# A nanobody interface with the UPF0122 protein GMD30_06910

The target was the UPF0122 protein GMD30_06910 from Eubacteriales.

Target sequence: MEEKLQQAYLYDFYGELLNEHQRRIYEDFVFNDLSLGEIAGEEGITRQGVADMIKRCGKKLSDYEKKLHLVEKFLSVKQDVEEIHRLAEQFHQTKDEQIVEQIATISNQILEEL

Starting nanobody, numbered sequentially along its chain: QVQLVESGGGLVQAGDSLRLSCAASGRTFSRGLMGWFRQALGKEREFVAVINLGDGSTYYTDSVKGRFTISRDNAKNTVYLQMNSLKPEDTAVYYCARSNRSYLLYYDDAEPYDYWGQGTQVTVSS

A model of the two together, with the target as the first chain:
């Protein structure tokens, strides 16, 4: 997974656990594509201070995920639902009853993962 | 329950090739991740390669890219690791691992994998 996309998912799930200052800086860097220099200018701190804050925020978000696994669970379920959708389209074309069995199997796997 | 059995390890010379197999017992798996880790003497276990059984995507640690290939045979419920151009630093016990999740964010960490094989020794002499 691309690093920026991974950072976005981590922030979506855990960003509310950061303080307001951390959230502002992290959003500018990850979502608004501001440079360290641009952020430093806006915040009135050094470029190194911005880089250090971003690194600490990223580690904090990663540490939450390693304990809670919410991003991993979400992406696993999303992939399973995408496969169910693909199988449903395939059933529309073939009417193969084995496809219904595959959908049922994946659905049960999702329930076991939740 | 799932049991993983590795085979194909041995002693080879640098530059040789070797193919490891990991047979999974129990249900036939069309989903989940299966991969290989290795542990050299006195070192931590490290990620080698993984295949997503659902979409067929593969990932490798940098030191083996271009030399190792992970593949699957769904009919045999088996995953393979083809190791070409072997080097002495590839010497390790190789472990097969499996996760039932369809996606792992940190697929190169050992902790998300639920099932492990007993390991097979690969020794590459110079």
């Amino acid at each position: 997974m691309e690093e920026k996309l991974q950072q976005a998912y981590l922030y979506d799930f855990y960003g509310e656990l950061l303080n307001e200052h951390q959230r502002r800086i992290y959003e500018d860097f990850v979502f608004n594509d501001l440079s360290l220099g641009e952020i430093a200018g806006e915040e009135g701190i050094t470029r190194q201070g911005v880089a250090d804050m971003i690194k600490r925020c990223g580690k904090k978000l990663s540490d939450y995920e390693k304990k809670l696994h919410l991003v991993e669970k979400f992406l696993s379920v999303k992939q399973d639902v995408e496969e169910i959708h693909r199988l449903a389209e395939q059933f529309h074309q073939t009417k193969d009853e084995q496809i219904v069995e595959q959908i049922a199997t994946i659905s049960n796997q999702i329930l076991e993962e939740l | 329950q799932v049991q993983l059995v590795e085979s194909g390890g041995g002693l080879v010379q640098a530059g040789d090739s070797l193919r490891l197999s990991c047979a999974a017992s129990g249900r036939t798996f069309s989903r989940g991740l299966m991969g290989w880790f290795r542990q050299a003497l006195g070192k931590e276990r490290e990620f080698v390669a993984v295949i997503n059984l659902g979409d067929g995507s593969t990932y490798y640690t940098d030191s083996v890219k271009g030399r190792f290939t992970i593949s699957r045979d769904n009919a045999k419920n088996t995953v393979y690791l083809q190791m070409n151009s072997l080097k002495p630093e590839d010497t390790a016990v190789y472990y097969c691992a499996r996760s039932n999740r369809s996606y792992l964010l940190y697929y190169d960490d050992a902790e998300p994998y639920d099932y492990w094989g007993q390991g097979t020794q690969v020794t590459v002499s110079s």

All structures here were computed rather than measured, so every effect on binding should be read as a prediction.

## CDR3 and the target's helices

The first mutant changed the nanobody's Ser102 to Arg and Glu111 to Asp. Ser102 had hydrogen-bonded to the target's Ser76 and Asp80 and rested against Gln79, while Glu111 only grazed the target's Lys66 and His69. Predicted binding was weaker than for the starting design, which remained the current lead. No reliable binding geometry emerged. Arginine may have been too bulky for the serine's place, but the two mutations could not be separated.

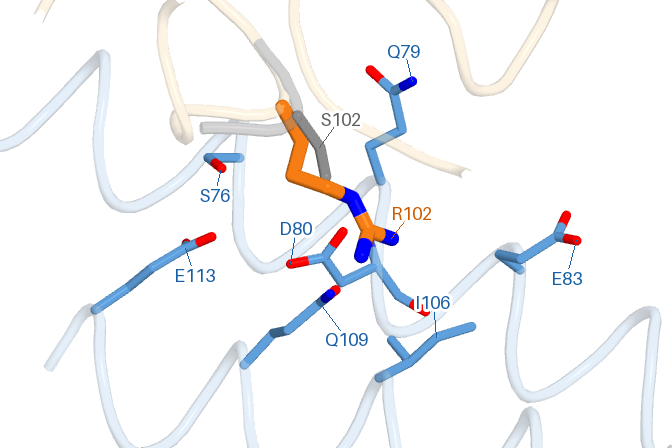
Ser102 to Arg, overlaid on the earlier pose near the target's Ser76, Gln79 and Asp80, with the old side chain gray, the new one orange and target residues blue. Each close-up shows one of several predicted models, with close polar atoms joined by dashes; some don't hold up in repeat predictions, and the text doesn't count them.

Next, Asp109 to Glu lengthened a side chain that formed a salt bridge with the target's Lys66. This was computed to be unfavorable, and the mutant could not be placed on the target with certainty. Since the charge was unchanged, the aspartate's shorter reach or lower flexibility probably mattered.

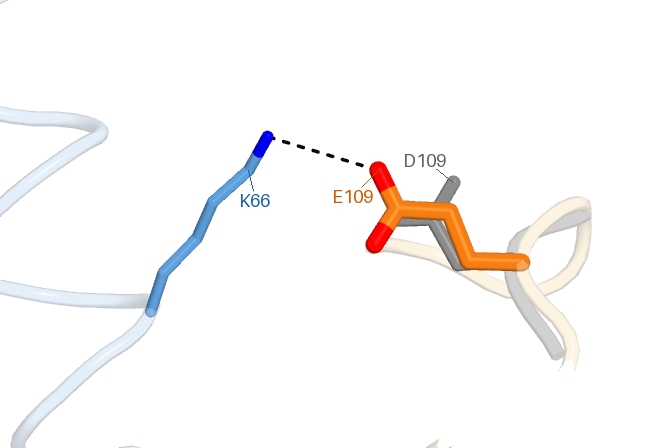
Asp109 to Glu, with the target's Lys66.

Asn100 to Glu was then combined with Ser102 to Gly. Asn100 had only brushed the target's Glu113, and Ser102 lay against its Ser76, Gln79 and Asp80. Predicted affinity was higher, and this mutant became the current lead. Glu100 made no lasting contact, while the Gly102 backbone hydrogen-bonded to the target's Gln79. The nanobody's Arg31 gained a hydrogen bond to Ser76 and a salt bridge with Glu113, and packing against the target's Glu72 passed from Arg101 and Leu104 to Leu105. Glycine may have let the loop settle differently, although Glu100 could also have contributed.

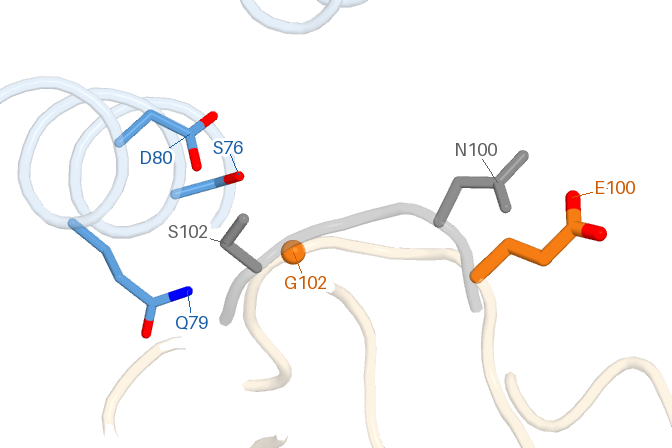
Ser102 to Gly and Asn100 to Glu, with the target's Ser76, Gln79 and Asp80.

Gly102 to Gln put a polar side chain where the backbone alone had bonded to the target's Gln79. The mutant underperformed the current lead in silico. Gln102 hydrogen-bonded to the target's Ser76, Gln79 and Asp80, but the nanobody's Arg31 lost its bond to Ser76 and Leu105 its packing on Glu72. Apparently, new hydrogen bonds did not repay the space or backbone freedom that a side chain cost here.

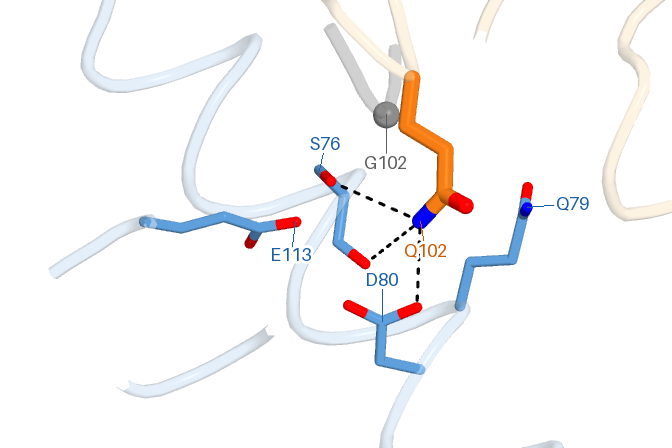
Gly102 to Gln, with the target's Ser76, Gln79, Asp80 and Glu113.

## The aromatic positions of CDR2 and CDR3

Another mutant joined Asp55 to Tyr, in CDR2, with Tyr106 to Trp, in CDR3. Asp55 had leaned on the target's Gln79, while Tyr106 hydrogen-bonded to its Ser62 and lay against Glu65 and Lys66. The pair was predicted to improve binding, and both mutations entered the current lead. Tyr55 packed against the target's Gln79 and Glu83 and hydrogen-bonded to Asp80. Trp106 gave up the hydrogen bond but covered the target's Leu10 as well as Ser62, Glu65 and Lys66. Elsewhere, Gly102 lost its bond to the target's Gln79, and Tyr103 its contact with Met1. Both new rings plausibly buried more surface, and removing Asp55 may have eased repulsion from an acidic patch.

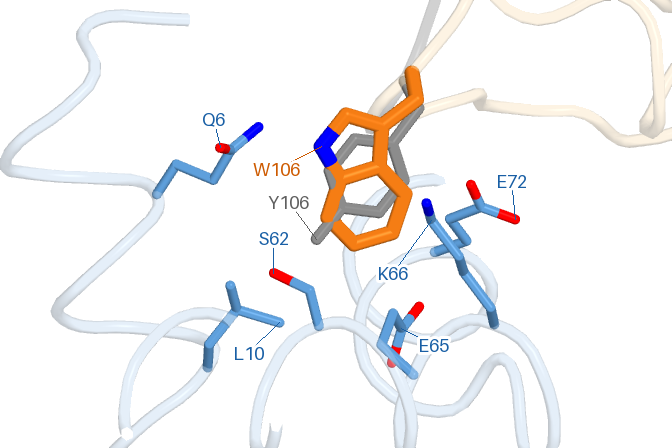
Tyr106 to Trp, with the target's Gln6, Leu10, Ser62, Glu65, Lys66 and Glu72.

Tyr55 to Glu came with Asp109 to Trp. The tyrosine had engaged the target's Gln79, Asp80 and Glu83, whereas Asp109 only skimmed Lys66 in this model. Predicted binding was much weaker, and no dependable pose was found. Glutamate would have brought negative charge toward the target's acids, and tryptophan could not pair electrostatically with Lys66, so either might have been responsible.

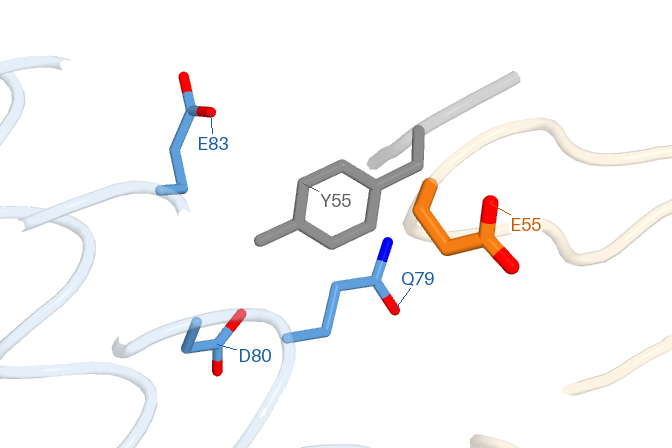
Tyr55 to Glu, with the target's Gln79, Asp80 and Glu83.

Tyr55 to Phe kept the ring that lay against the target's Gln79 and Glu83 but removed the hydroxyl that bonded to Asp80. This single mutation was computed to be highly unfavorable, leaving the arrangement of the complex uncertain. The hydroxyl therefore seemed important, probably because it donated a hydrogen bond to a carboxylate that a bare ring would leave unsatisfied.

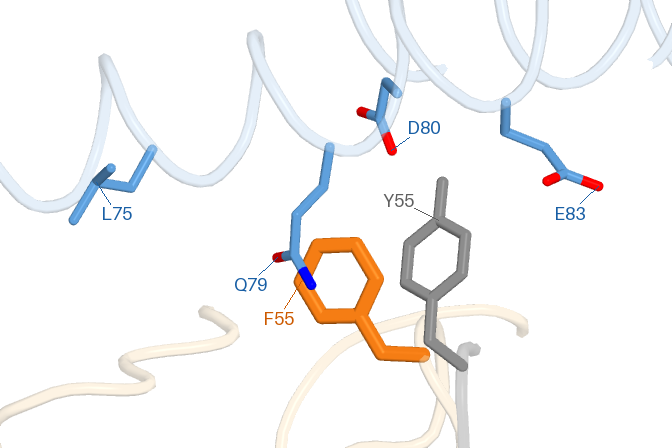
Tyr55 to Phe, overlaid on the earlier pose beside the target's Leu75, Gln79, Asp80 and Glu83.

In CDR3, Tyr103 to Trp was paired with Trp106 to Leu. Tyr103 had rested on the target's Leu75 and Ser76, and Trp106 on its Leu10, Ser62, Glu65 and Lys66. Predicted affinity was far lower, with no trustworthy model of the contacts. The larger ring may have crowded position 103, or leucine may have covered too little at 106.

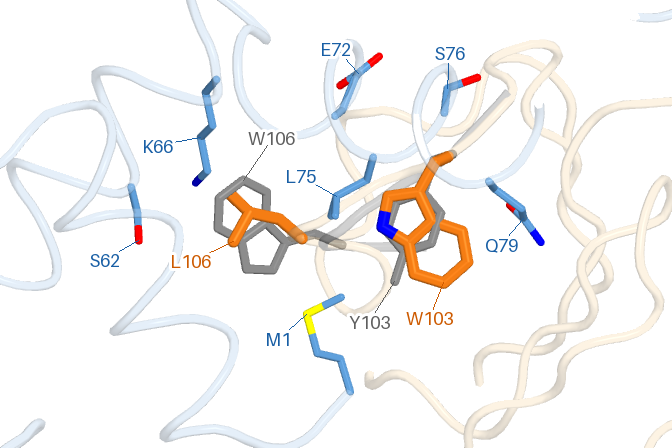
Trp106 to Leu and Tyr103 to Trp, with target residues including Ser62, Lys66, Leu75 and Ser76.

## CDR1 and the neighboring loops

Leu33 to Tyr altered a CDR1 residue that had no persistent contact with the target. The mutant outperformed the current lead in silico and replaced it. Tyr33 made no persistent contact either, so the interface offered no explanation, though the ring might have supported nearby loops.

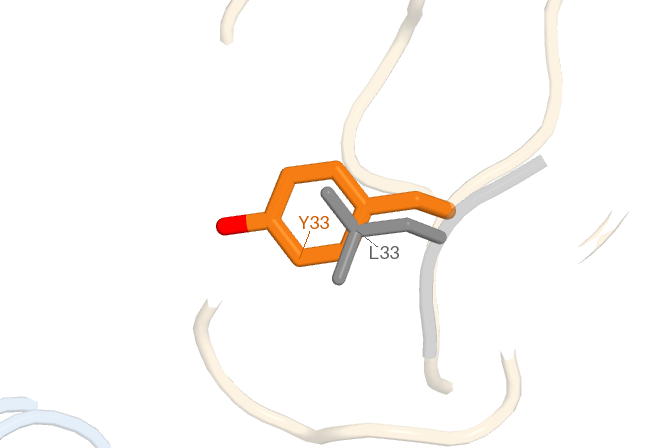
Leu33 to Tyr, with no target residue close enough to be drawn.

Arg31 to Gln was tested with Tyr103 to Leu. Arg31 had formed salt bridges with the target's Asp80 and Glu113 and hydrogen bonds to Ser76 and Gln109, and Tyr103 covered its Leu75 and Ser76. Together the mutations were predicted to impair binding severely, and the nanobody had no well-defined position on the target. A charge and an aromatic ring had gone at once, so the loss could not be assigned to either.

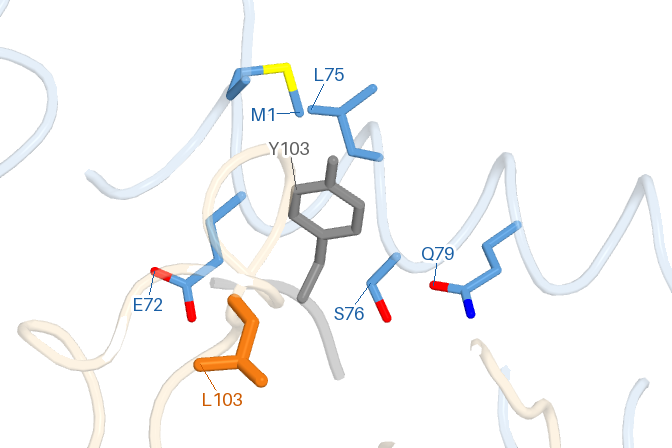
Tyr103 to Leu, with the target's Met1, Glu72, Leu75, Ser76 and Gln79.

Gly102 to Arg was made alone, at a glycine that now lay only loosely against the target's Ser76, Gln79 and Glu113. The mutant underperformed by a wide margin in silico. Arg102 formed salt bridges with the target's Glu112 and Glu113 and bonded to the Gln109 backbone, while the nanobody's Arg31 lost its links to Ser76 and Glu113. As with glutamine, attractive contacts did not seem to compensate for putting a side chain at this point in the loop.

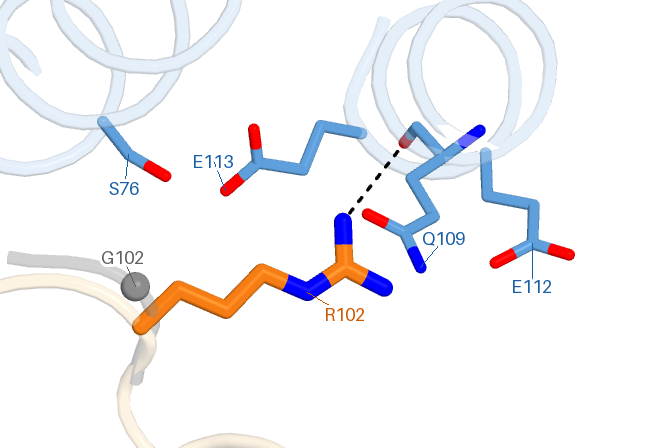
Gly102 to Arg, with the target's Ser76, Gln109, Glu112 and Glu113.

Arg31 to Ala and Tyr55 to Leu replaced the two residues that bonded to the target's Asp80, the arginine also reaching Ser76, Gln109 and Glu113, and the tyrosine Gln79 and Glu83. Predicted affinity was lower. Ala31 hardly reached the target's Gln109, and Leu55 retained only Gln79. The nanobody's Ser30 picked up a hydrogen bond to Gln109, but Trp106 lost its packing on the target's Gln6 and Leu10. Losing the tyrosine hydroxyl was a plausible cause, although leucine was gentler in this pairing than phenylalanine had been alone.

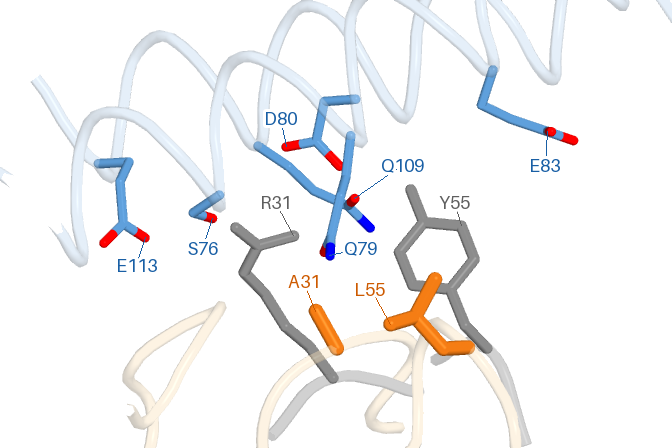
Arg31 to Ala and Tyr55 to Leu, with target residues including Gln79, Asp80, Glu83 and Gln109.

## Around the target's Ser76 and Asp80

Tyr55 to Lys accompanied Tyr103 to Met. The former tyrosine had contacted the target's Gln79, Asp80 and Glu83, and the latter its Leu75 and Ser76. The combination was computed to be strongly unfavorable. Met103 kept the same partners, but Lys55 touched only Gln79 and formed no salt bridge with the nearby acids. Opposite charge was apparently no substitute for a well-placed ring and hydroxyl, though methionine may have shared the cost.

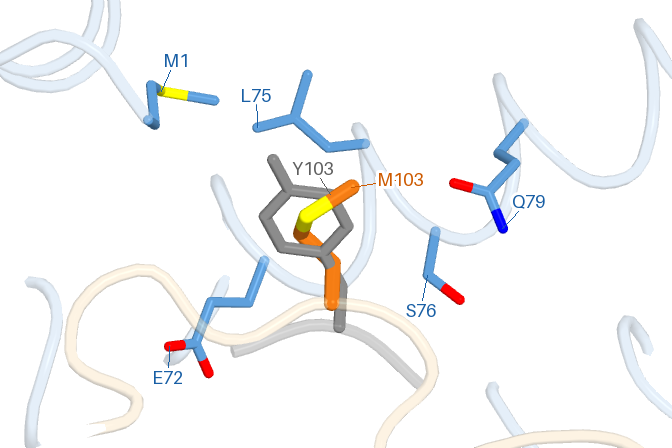
Tyr103 to Met, with the target's Met1, Glu72, Leu75, Ser76 and Gln79.

Tyr55 to Asp and Gly102 to Ser restored two starting residues, replacing the ring beside the target's Gln79, Asp80 and Glu83 and the glycine that grazed its Ser76, Gln79 and Glu113. Predicted binding became far weaker. Asp55 held no stable contact. Ser102 again touched the target's Ser76 and bonded to Asp80, while the nanobody's Arg31 lost its bond to Ser76. The result agreed with the apparent preferences for tyrosine at 55 and glycine at 102, without separating them.

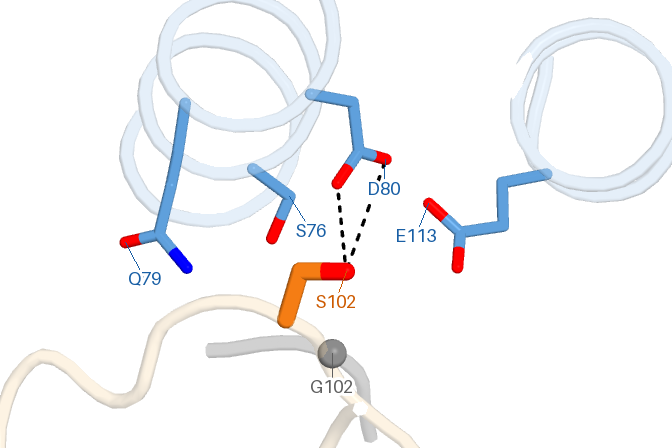
Gly102 to Ser, with the target's Ser76, Gln79, Asp80 and Glu113.

Arg31 to Thr, on its own, shortened the side chain that bonded to the target's Ser76, Asp80, Gln109 and Glu113. Predicted affinity was essentially unchanged, and the current lead kept its arginine. Thr31 merely packed against the target's Gln109. Exposed salt bridges often contribute little once the cost of displacing water is paid, which may explain the tolerance. In hindsight, the earlier double mutants at position 31 may have suffered mainly from their changes at 103 and 55.

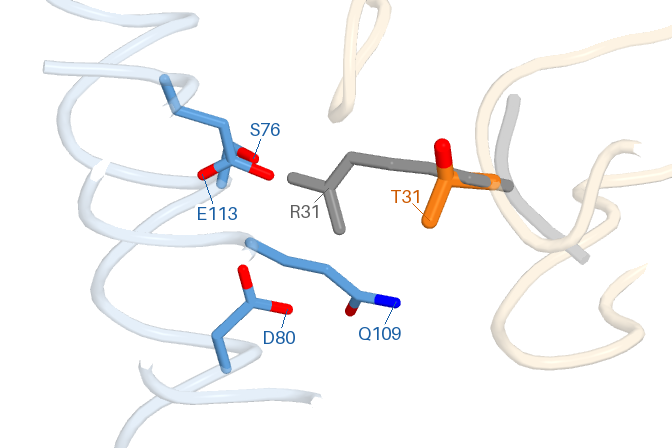
Arg31 to Thr, with the target's Ser76, Asp80, Gln109 and Glu113.

## Leu105 and the tyrosine contacts

Tyr55 to Trp was combined with Leu105 to Asp. Tyr55 had faced the target's Gln79, Asp80 and Glu83, while Leu105 nestled among its Met1, Glu65, Val71 and Glu72 and bonded to Glu72 through the backbone. The mutations were predicted to impair binding greatly, and no convincing pose remained. Aspartate probably suited a partly hydrophobic site flanked by glutamates poorly, and tryptophan lacked the tyrosine hydroxyl, so both were suspect.

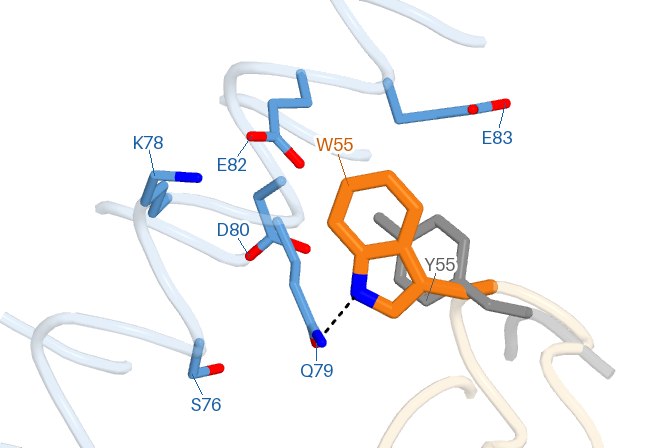
Tyr55 to Trp, with target residues including Gln79, Asp80 and Glu83.

Tyr103 to Ala and Leu105 to Met changed the ring on the target's Leu75 and Ser76 and the leucine among its Met1, Glu65, Val71 and Glu72. This mutant underperformed the current lead in silico. Ala103 still touched Leu75 and Ser76, and Met105 kept the leucine's partners while adding the target's Gln6 and Leu10, but Trp106 lost contact with Gln6. The wider reach may not have offset the missing ring, or methionine may itself have competed with the tryptophan.

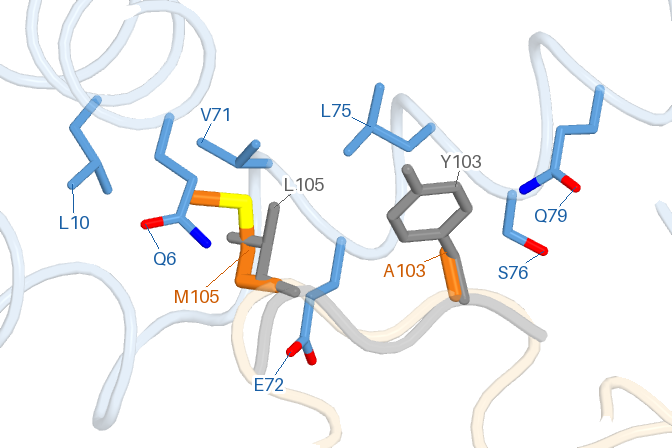
Leu105 to Met and Tyr103 to Ala, with target residues including Gln6, Leu10, Val71, Leu75 and Ser76.

## What the target wanted from a binder

The best design carried Leu33 to Tyr, Asp55 to Tyr, Asn100 to Glu, Ser102 to Gly and Tyr106 to Trp. Its predicted binding was far stronger than that of the starting nanobody, and its interface was modeled with confidence.

Its sequence: QVQLVESGGGLVQAGDSLRLSCAASGRTFSRGYMGWFRQALGKEREFVAVINLGYGSTYYTDSVKGRFTISRDNAKNTVYLQMNSLKPEDTAVYYCARSERGYLLWYDDAEPYDYWGQGTQVTVSS

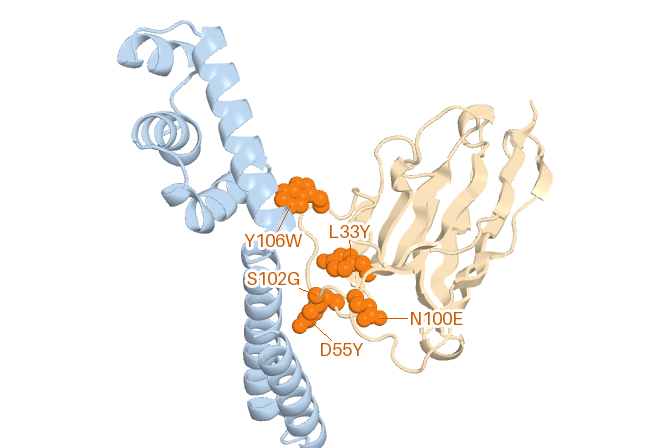
The whole final complex, with the target pale blue, the nanobody pale orange and the side chains that differ from the start as orange spheres.

The predictions favored a tyrosine at 55, with its ring on the target's Gln79 and Glu83 and its hydroxyl at Asp80. In CDR3 they favored nonpolar packing: Tyr103 on the target's Leu75 and Ser76, Leu105 among Met1, Glu65, Val71 and Glu72, and Trp106 across Gln6, Leu10, Ser62, Glu65 and Lys66. Those three positions were only ever changed alongside others, so their individual roles were less certain.

Charged support came from Asp109, paired with the target's Lys66, and from the never-mutated Arg101, paired with its Glu72. Arg31 was well connected but could give way to threonine. Glycine was preferred at 102, and tyrosine at 33 despite its lack of direct contact.

The predictions argued against adding a side chain at 102, even one that made salt bridges, against removing the hydroxyl at 55 and against lengthening Asp109. More tentatively, they disfavored acidic residues at 55 or 105, where the target was already negatively charged.